# Fitting an antibody to a MafI family immunity protein

The target, a MafI family immunity protein from Bradyrhizobium, poses a problem of mixed chemistry. Its largely helical site sets hydrophobic side chains among acidic and basic ones, so a binder must cover the greasy parts without stranding charges.

Target sequence: MAIDRAVLWRQLKEGLTHLLDSMAPQLAAEDRKLVMEFIDNREFGLALEWLHSVIAEKNLRPSASEASEIQRLAALMHIELP

Starting antibody Fv: VH: EVQLQQSGAELVKPGASVKLSCTASGFSIGNVFMHWVKQRPEQGLEWIGRILSLINNIKYDPKFQGKATITADTSSNTAYLQLSSLTSEDTAVYYCARFQQDSYWGQGTTLTVSS VL: DIVLTQSQKFMSTSVGDRVSVTCKASQNVGNFLAWYQQKPGQSPKALIYSASNRYSGVPDRFTGSGSGTDFTLTISNVQSEDLAEYFCQQDYSDTYTFGGGTKLEIK

In silico complex, binder last:
């Protein structure tokens, strides 16, 4: 019934950290720091929502694989991204 | 069509407070950064701060810390700027704005602080 | 705060000319710099994002260039409707700042 919480959290942490590292060349230092802070505090939903909002706000251009990973992580957390 | 509709001009006395509003149409304010900007003729544009309502994250320029309070009400799709302890230095046009991918600015609200 | 300096407060030009508006940042902001146009009596309108990219609907006579600390908005073939004030703005920091503005007058 329920997904193993430890497995889910590991998937989210690994996915979000990899996504953040991949996008780092496009991110301002303050945005990277804040997203990493959310990840470190297990605020995975906030991490993804902040990153997604910053991408739109600052006209960043994620690769196709980065965009797909954003959607996959959103699905894992049951988050609708606009 | 995306629009930001701001509240009407305000004439207020020094020492009072005022709350300006910015109602969005064509998008939800909850998951975008909503910004407030002050403009005086000789001072140009000054960024006041912004809110991301989705996570209740608010940031102010240090010059406006304690002067400005930014809030939002997602149910009415409205962002607010409250200014306290008004002085003549607060006389300005105030804009709300969204910068995300397309830039949209409200029409501006003129605030006059006069005794 | 990151200070943006537009050293020319006023510029005067003629239709058909080329004019350049400069912006200098007090620290390296990468390409996190935008340009805005504000016509008399109107709200600001975005022209350029990420130093050099035009927003949709912005004429290609508007060109942004530079990176790091030195940025330029170039208006080629100036038109009478380009009478406006032009601002740079940085979004490198989570505390945004604007340049002081450059008022372009058309003779």

All structures and effects described here are computed, with predicted complexes judged at their interface, and none is measured. Antibody residues are marked HC (heavy chain) or LC (light chain) and numbered sequentially along each chain; unmarked residues are the target's. Each step is compared with the working design, the best so far.

## 1. What do HC F33W and LC D94S do together?

HC Phe33, in CDR-H1, packs against Trp50, Ser53, Val54 and Glu57. LC Asp94, in CDR-L3, hydrogen-bonds to Glu30 through its backbone.

Result: The pair is predicted to strengthen binding and enters the working design. HC Trp33 keeps those neighbors and hydrogen-bonds to Ser53, which HC Leu52 stops touching. LC Ser94 adds a bond to Glu30 and removes a like charge beside it. Either mutation could be responsible.

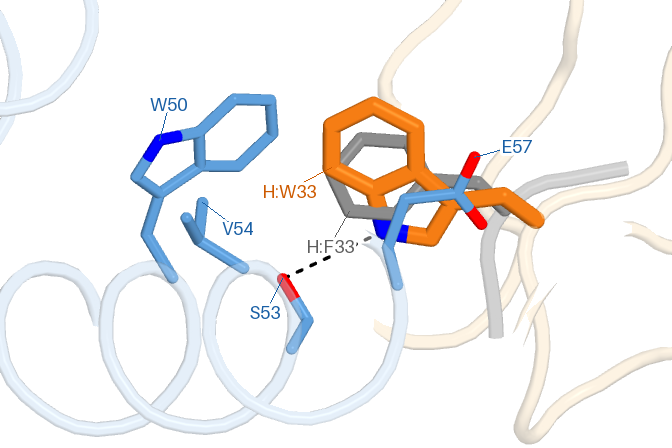
HC F33W beside Trp50, Ser53, Val54 and Glu57, with the old side chain gray, the new orange and target residues blue. Dashes in these pictures mark polar contacts in a single prediction; some don't hold up in repeat predictions, and the text doesn't count them.

## 2. How does HC Q100I fare?

HC Gln100, in CDR-H3, lies against Ala56 and Glu57.

Result: The mutation is expected to reduce affinity sharply and is dropped. No reliable complex emerges. Branched, nonpolar isoleucine may suit the charged Glu57 less well than a flexible amide does.

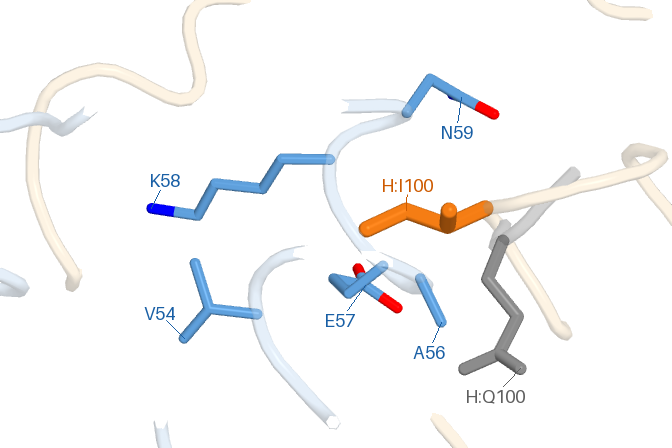
HC Q100I laid onto the earlier pose, near Ala56, Glu57 and Asn59.

## 3. What follows from LC Y92F?

LC Tyr92, in CDR-L3, rests on Ala28.

Result: The calculation strongly disfavors it, so tyrosine stays. The docking becomes uncertain although only a hydroxyl is removed, which the Ala28 contact does not explain.

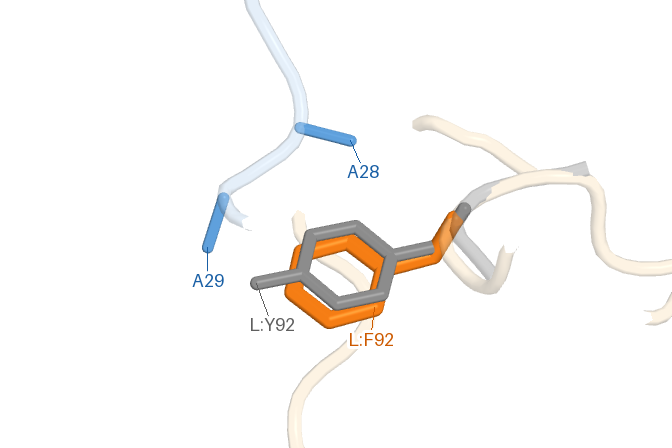
LC Y92F laid onto the earlier pose, beside Ala28 and Ala29.

## 4. What is the effect of LC D91S?

LC Asp91, in CDR-L3, hydrogen-bonds to Lys58 through its backbone.

Result: Serine is predicted to strengthen binding greatly and is carried forward. The backbone bond persists, so the contacts do not reveal why. Possibly aspartate is costly to bury near an acid-rich surface, where a small neutral residue sits more easily.

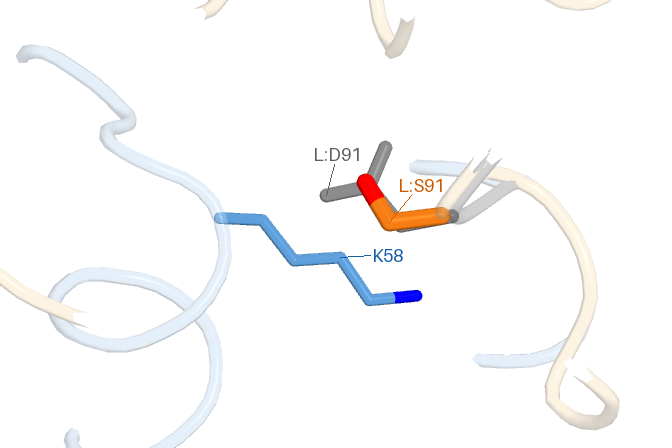
LC D91S next to Lys58.

## 5. How do LC F32Y and LC S50G fare?

LC Phe32, in CDR-L1, packs against Ala28, Lys58 and Leu60. LC Ser50, in CDR-L2, grazes Lys58 and Asn59.

Result: The pair is predicted to be highly damaging and is discarded. LC Tyr32 hydrogen-bonds to the backbone of Gln26 and Ala28 but stops packing on Ala28, while LC Gly50 makes no lasting contact. The new bonds may not repay burying a hydroxyl, or glycine may loosen its loop.

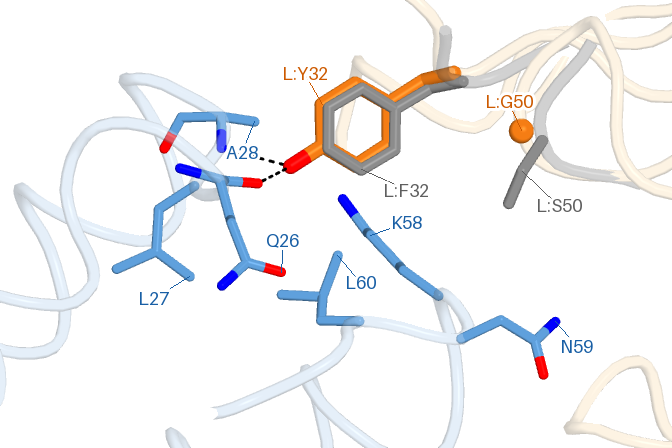
LC F32Y and LC S50G with Gln26, Ala28, Lys58, Asn59 and Leu60.

## 6. What does LC Y49R do?

LC Tyr49, a framework residue, packs against Asn59.

Result: A large loss of affinity is expected, and the mutation is left out. The model finds no dependable binding position. A flat ring may support this target loop better than a flexible cation, especially with Lys58 and Arg61 nearby.

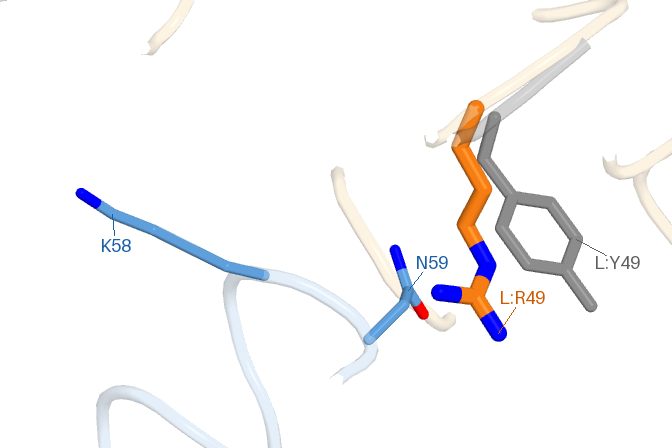
LC Y49R laid onto the earlier pose, near Lys58 and Asn59.

## 7. What comes of HC L52I with LC F32V?

HC Leu52, in CDR-H2, touches Trp50. LC Phe32 spans Ala28, Lys58 and Leu60.

Result: Together they are predicted to weaken binding markedly, and neither is kept. HC Ile52 still meets Trp50, but LC Val32 reaches only Lys58. HC Ile55 also loses Glu49, and HC Asn57 loses Trp50. Valine may be too short to replace the ring, though its effect is not isolated.

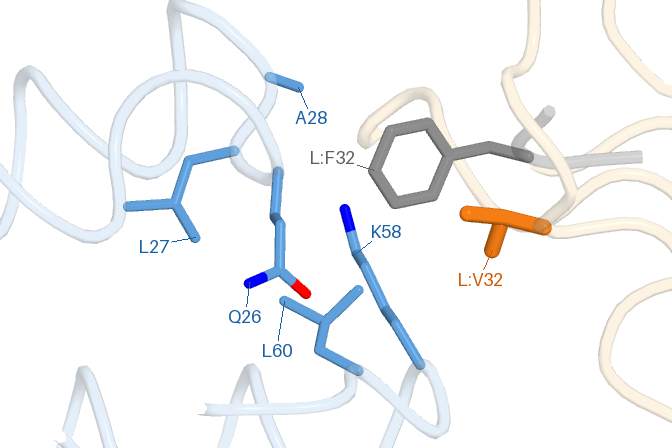
LC F32V with Ala28, Lys58 and Leu60.

## 8. And HC L52V with LC Y92V?

HC Leu52 packs against Trp50. LC Tyr92 now rests on Ala28, hydrogen-bonds to the Ala29 backbone and bonds to Lys58 through its own backbone.

Result: This pair is expected to enhance affinity and joins the working design. Both valines only brush the target, and HC Asn57 leaves Trp50. However, HC Leu54 gains Pro82, HC Ile55 gains Phe38 and LC Tyr96 packs against Lys58. Smaller side chains may let their neighbors settle closer, though neither mutation can be credited alone.

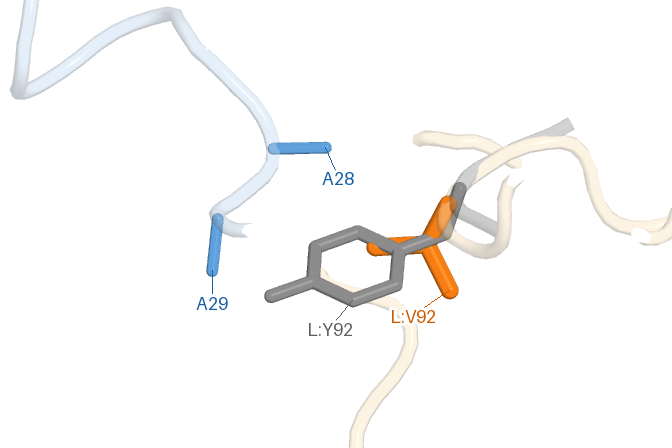
LC Y92V beside Ala28 and Ala29.

## 9. What happens with HC W33I?

HC Trp33 packs against Trp50, Val54, Glu57 and Lys58 and hydrogen-bonds to Ser53.

Result: Isoleucine is heavily disfavored by the calculation, so tryptophan remains. No convincing complex forms, probably because isoleucine has neither the indole's broad face nor its hydrogen-bond donor.

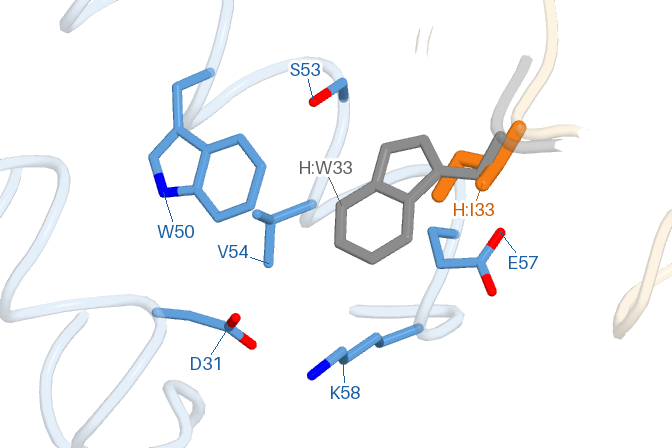
HC W33I laid onto the earlier pose, among Trp50, Ser53, Val54, Glu57 and Lys58.

## 10. How do HC Q100M and LC Y49R combine?

HC Gln100 contacts Ala56 and Glu57, while LC Tyr49 contacts Asn59.

Result: Binding is predicted to weaken greatly, and both are set aside. HC Met100 keeps Ala56 but loses Glu57, and LC Arg49 still touches Asn59. Arginine alone was already disfavored in step 6, so methionine's share is unclear.

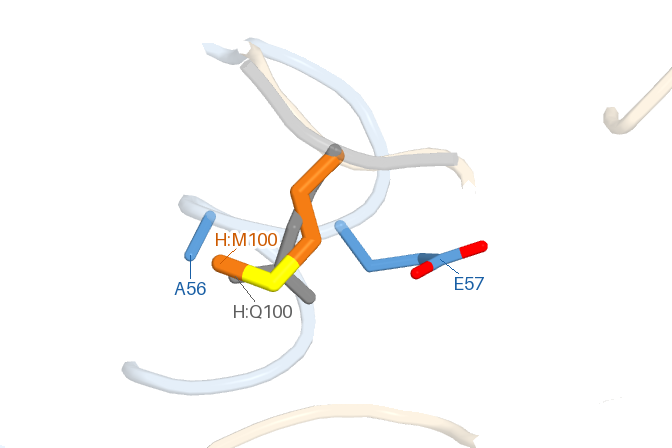
HC Q100M near Ala56 and Glu57.

## 11. What about HC W33K with LC Y96W?

HC Trp33 covers the patch around Trp50 and Val54. LC Tyr96, in CDR-L3, hydrogen-bonds to Glu57 and packs against Lys58.

Result: The combination is predicted to be very damaging and is not adopted. Its placement on the target is uncertain. Lysine gives up broad aromatic packing and tryptophan lacks the hydroxyl for Glu57; either could matter.

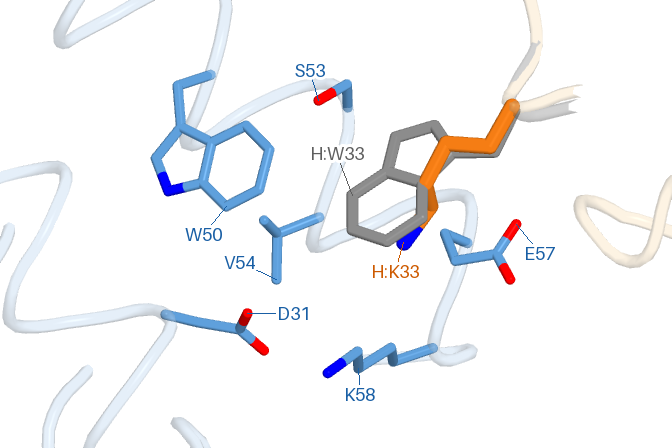
HC W33K laid onto the earlier pose, with Asp31, Trp50, Val54 and Glu57.

## 12. What do HC F99V and HC Q100F bring?

In CDR-H3, HC Phe99 skims Glu57, and HC Gln100 lies against Ala56 and Glu57.

Result: Affinity is expected to fall steeply, so neither stays. HC Val99 still skims Glu57, but HC Phe100 holds only Ala56. HC Leu54 loses Pro82, and LC Tyr96 loses Lys58. A nonpolar residue may again be a poor neighbor for Glu57, although valine could also reshape the loop.

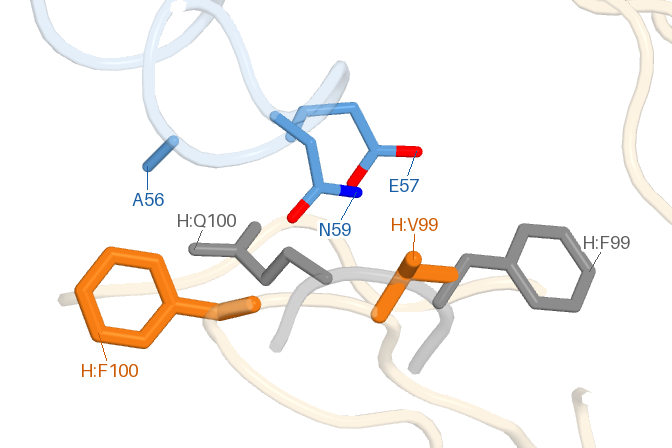
HC Q100F and HC F99V near Ala56, Glu57 and Asn59.

## 13. How do HC L54R and LC Y96H fare?

HC Leu54, in CDR-H2, packs against Glu49 and Pro82. LC Tyr96 engages Glu57 and Lys58.

Result: The calculation strongly disfavors the pair, which is dropped. HC Arg54 forms a salt bridge with Glu49 and a hydrogen bond to the Glu80 backbone, but LC His96 scarcely reaches Glu57. The new bonds may not offset those lost with tyrosine.

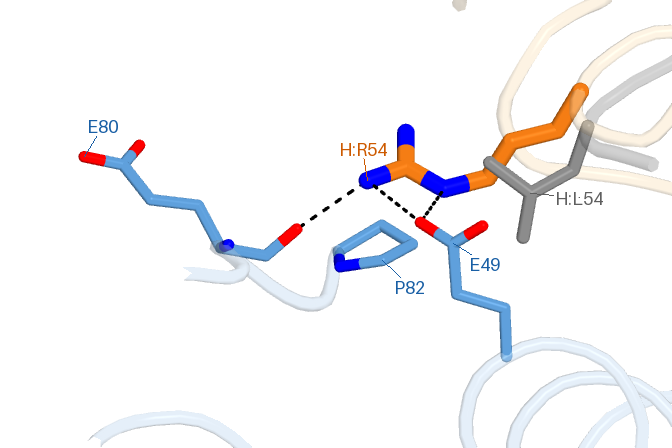
HC L54R with Glu49, Glu80 and Pro82.

## 14. What results from HC W33R with LC Y49P?

HC Trp33 bonds to Ser53 and packs along its helix. LC Tyr49 leans on Asn59.

Result: These mutations are predicted to weaken binding severely and are discarded. No trustworthy pose is found. Both remove an aromatic contact, and proline may also distort the framework.

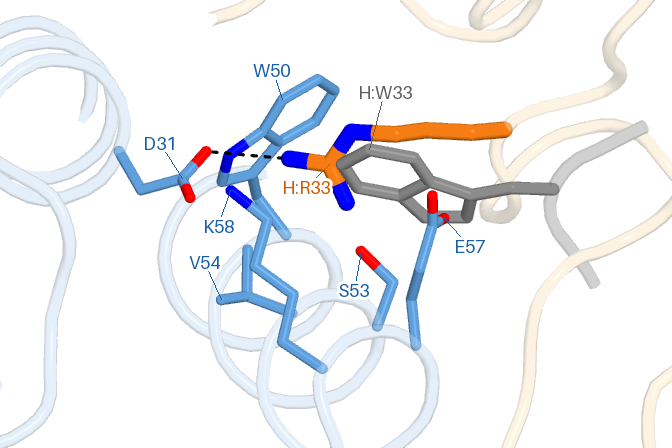
HC W33R laid onto the earlier pose, with Asp31, Trp50, Val54 and Glu57.

## 15. What does HC L54R do alone?

HC Leu54 sits against Glu49 and Pro82.

Result: Arginine is predicted to be tolerated, with no clear gain, so leucine stays. HC Arg54 packs and forms a salt bridge with Glu49 but loses Pro82, while HC Ile55 loses Glu49. The trade seems even, which points to LC Y96H as the likely liability in step 13.

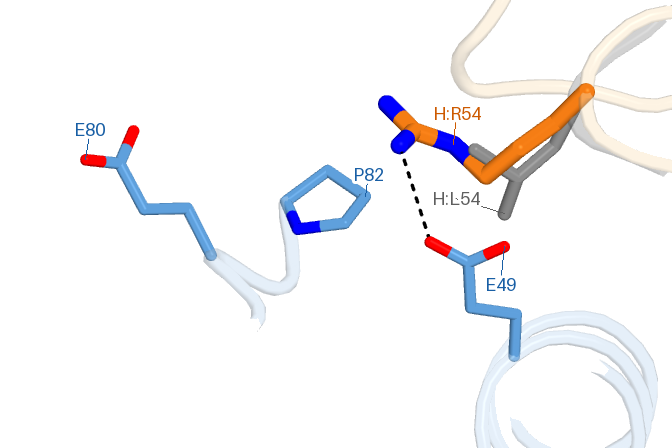
HC L54R alongside Glu49, Glu80 and Pro82.

## What does this target want from a binder?

The best design comes from step 8 and carries HC F33W and L52V with LC D91S, Y92V and D94S. It has a confidently modelled interface and is predicted to bind far more strongly than the start.

Final sequence: VH: EVQLQQSGAELVKPGASVKLSCTASGFSIGNVWMHWVKQRPEQGLEWIGRIVSLINNIKYDPKFQGKATITADTSSNTAYLQLSSLTSEDTAVYYCARFQQDSYWGQGTTLTVSS VL: DIVLTQSQKFMSTSVGDRVSVTCKASQNVGNFLAWYQQKPGQSPKALIYSASNRYSGVPDRFTGSGSGTDFTLTISNVQSEDLAEYFCQQSVSSTYTFGGGTKLEIK

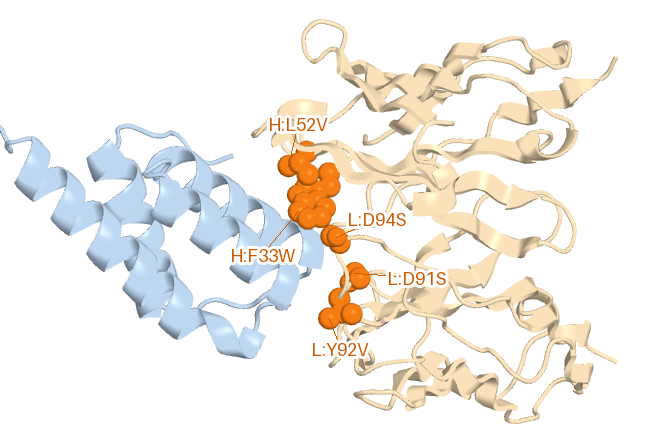
The final complex, with the target pale blue, the binder pale orange and mutated side chains as orange spheres.

The predictions favor a broad aromatic, tryptophan, at HC 33 over Trp50 and Val54, with HC Ile55 covering Phe38 and Leu46. Around Glu57 they favor polar partners: HC His35, HC Gln100 and LC Tyr96. Along the target's loops, they favor keeping LC Phe32 and LC Tyr49.

Small, uncharged residues suit CDR-L3 in these models: serine at LC 91 by Lys58, and at LC 93 and 94 for bonding to Glu30. Valines at HC 52 and LC 92 are favored as a pair, while HC 54 accepts leucine or arginine.

The calculations argue against aspartate at LC 91, phenylalanine at LC 92, nonpolar residues at HC 100 and removing the rings at HC 33 or LC 49. An added hydrogen bond or salt bridge does not ensure a predicted gain when packing is lost with it.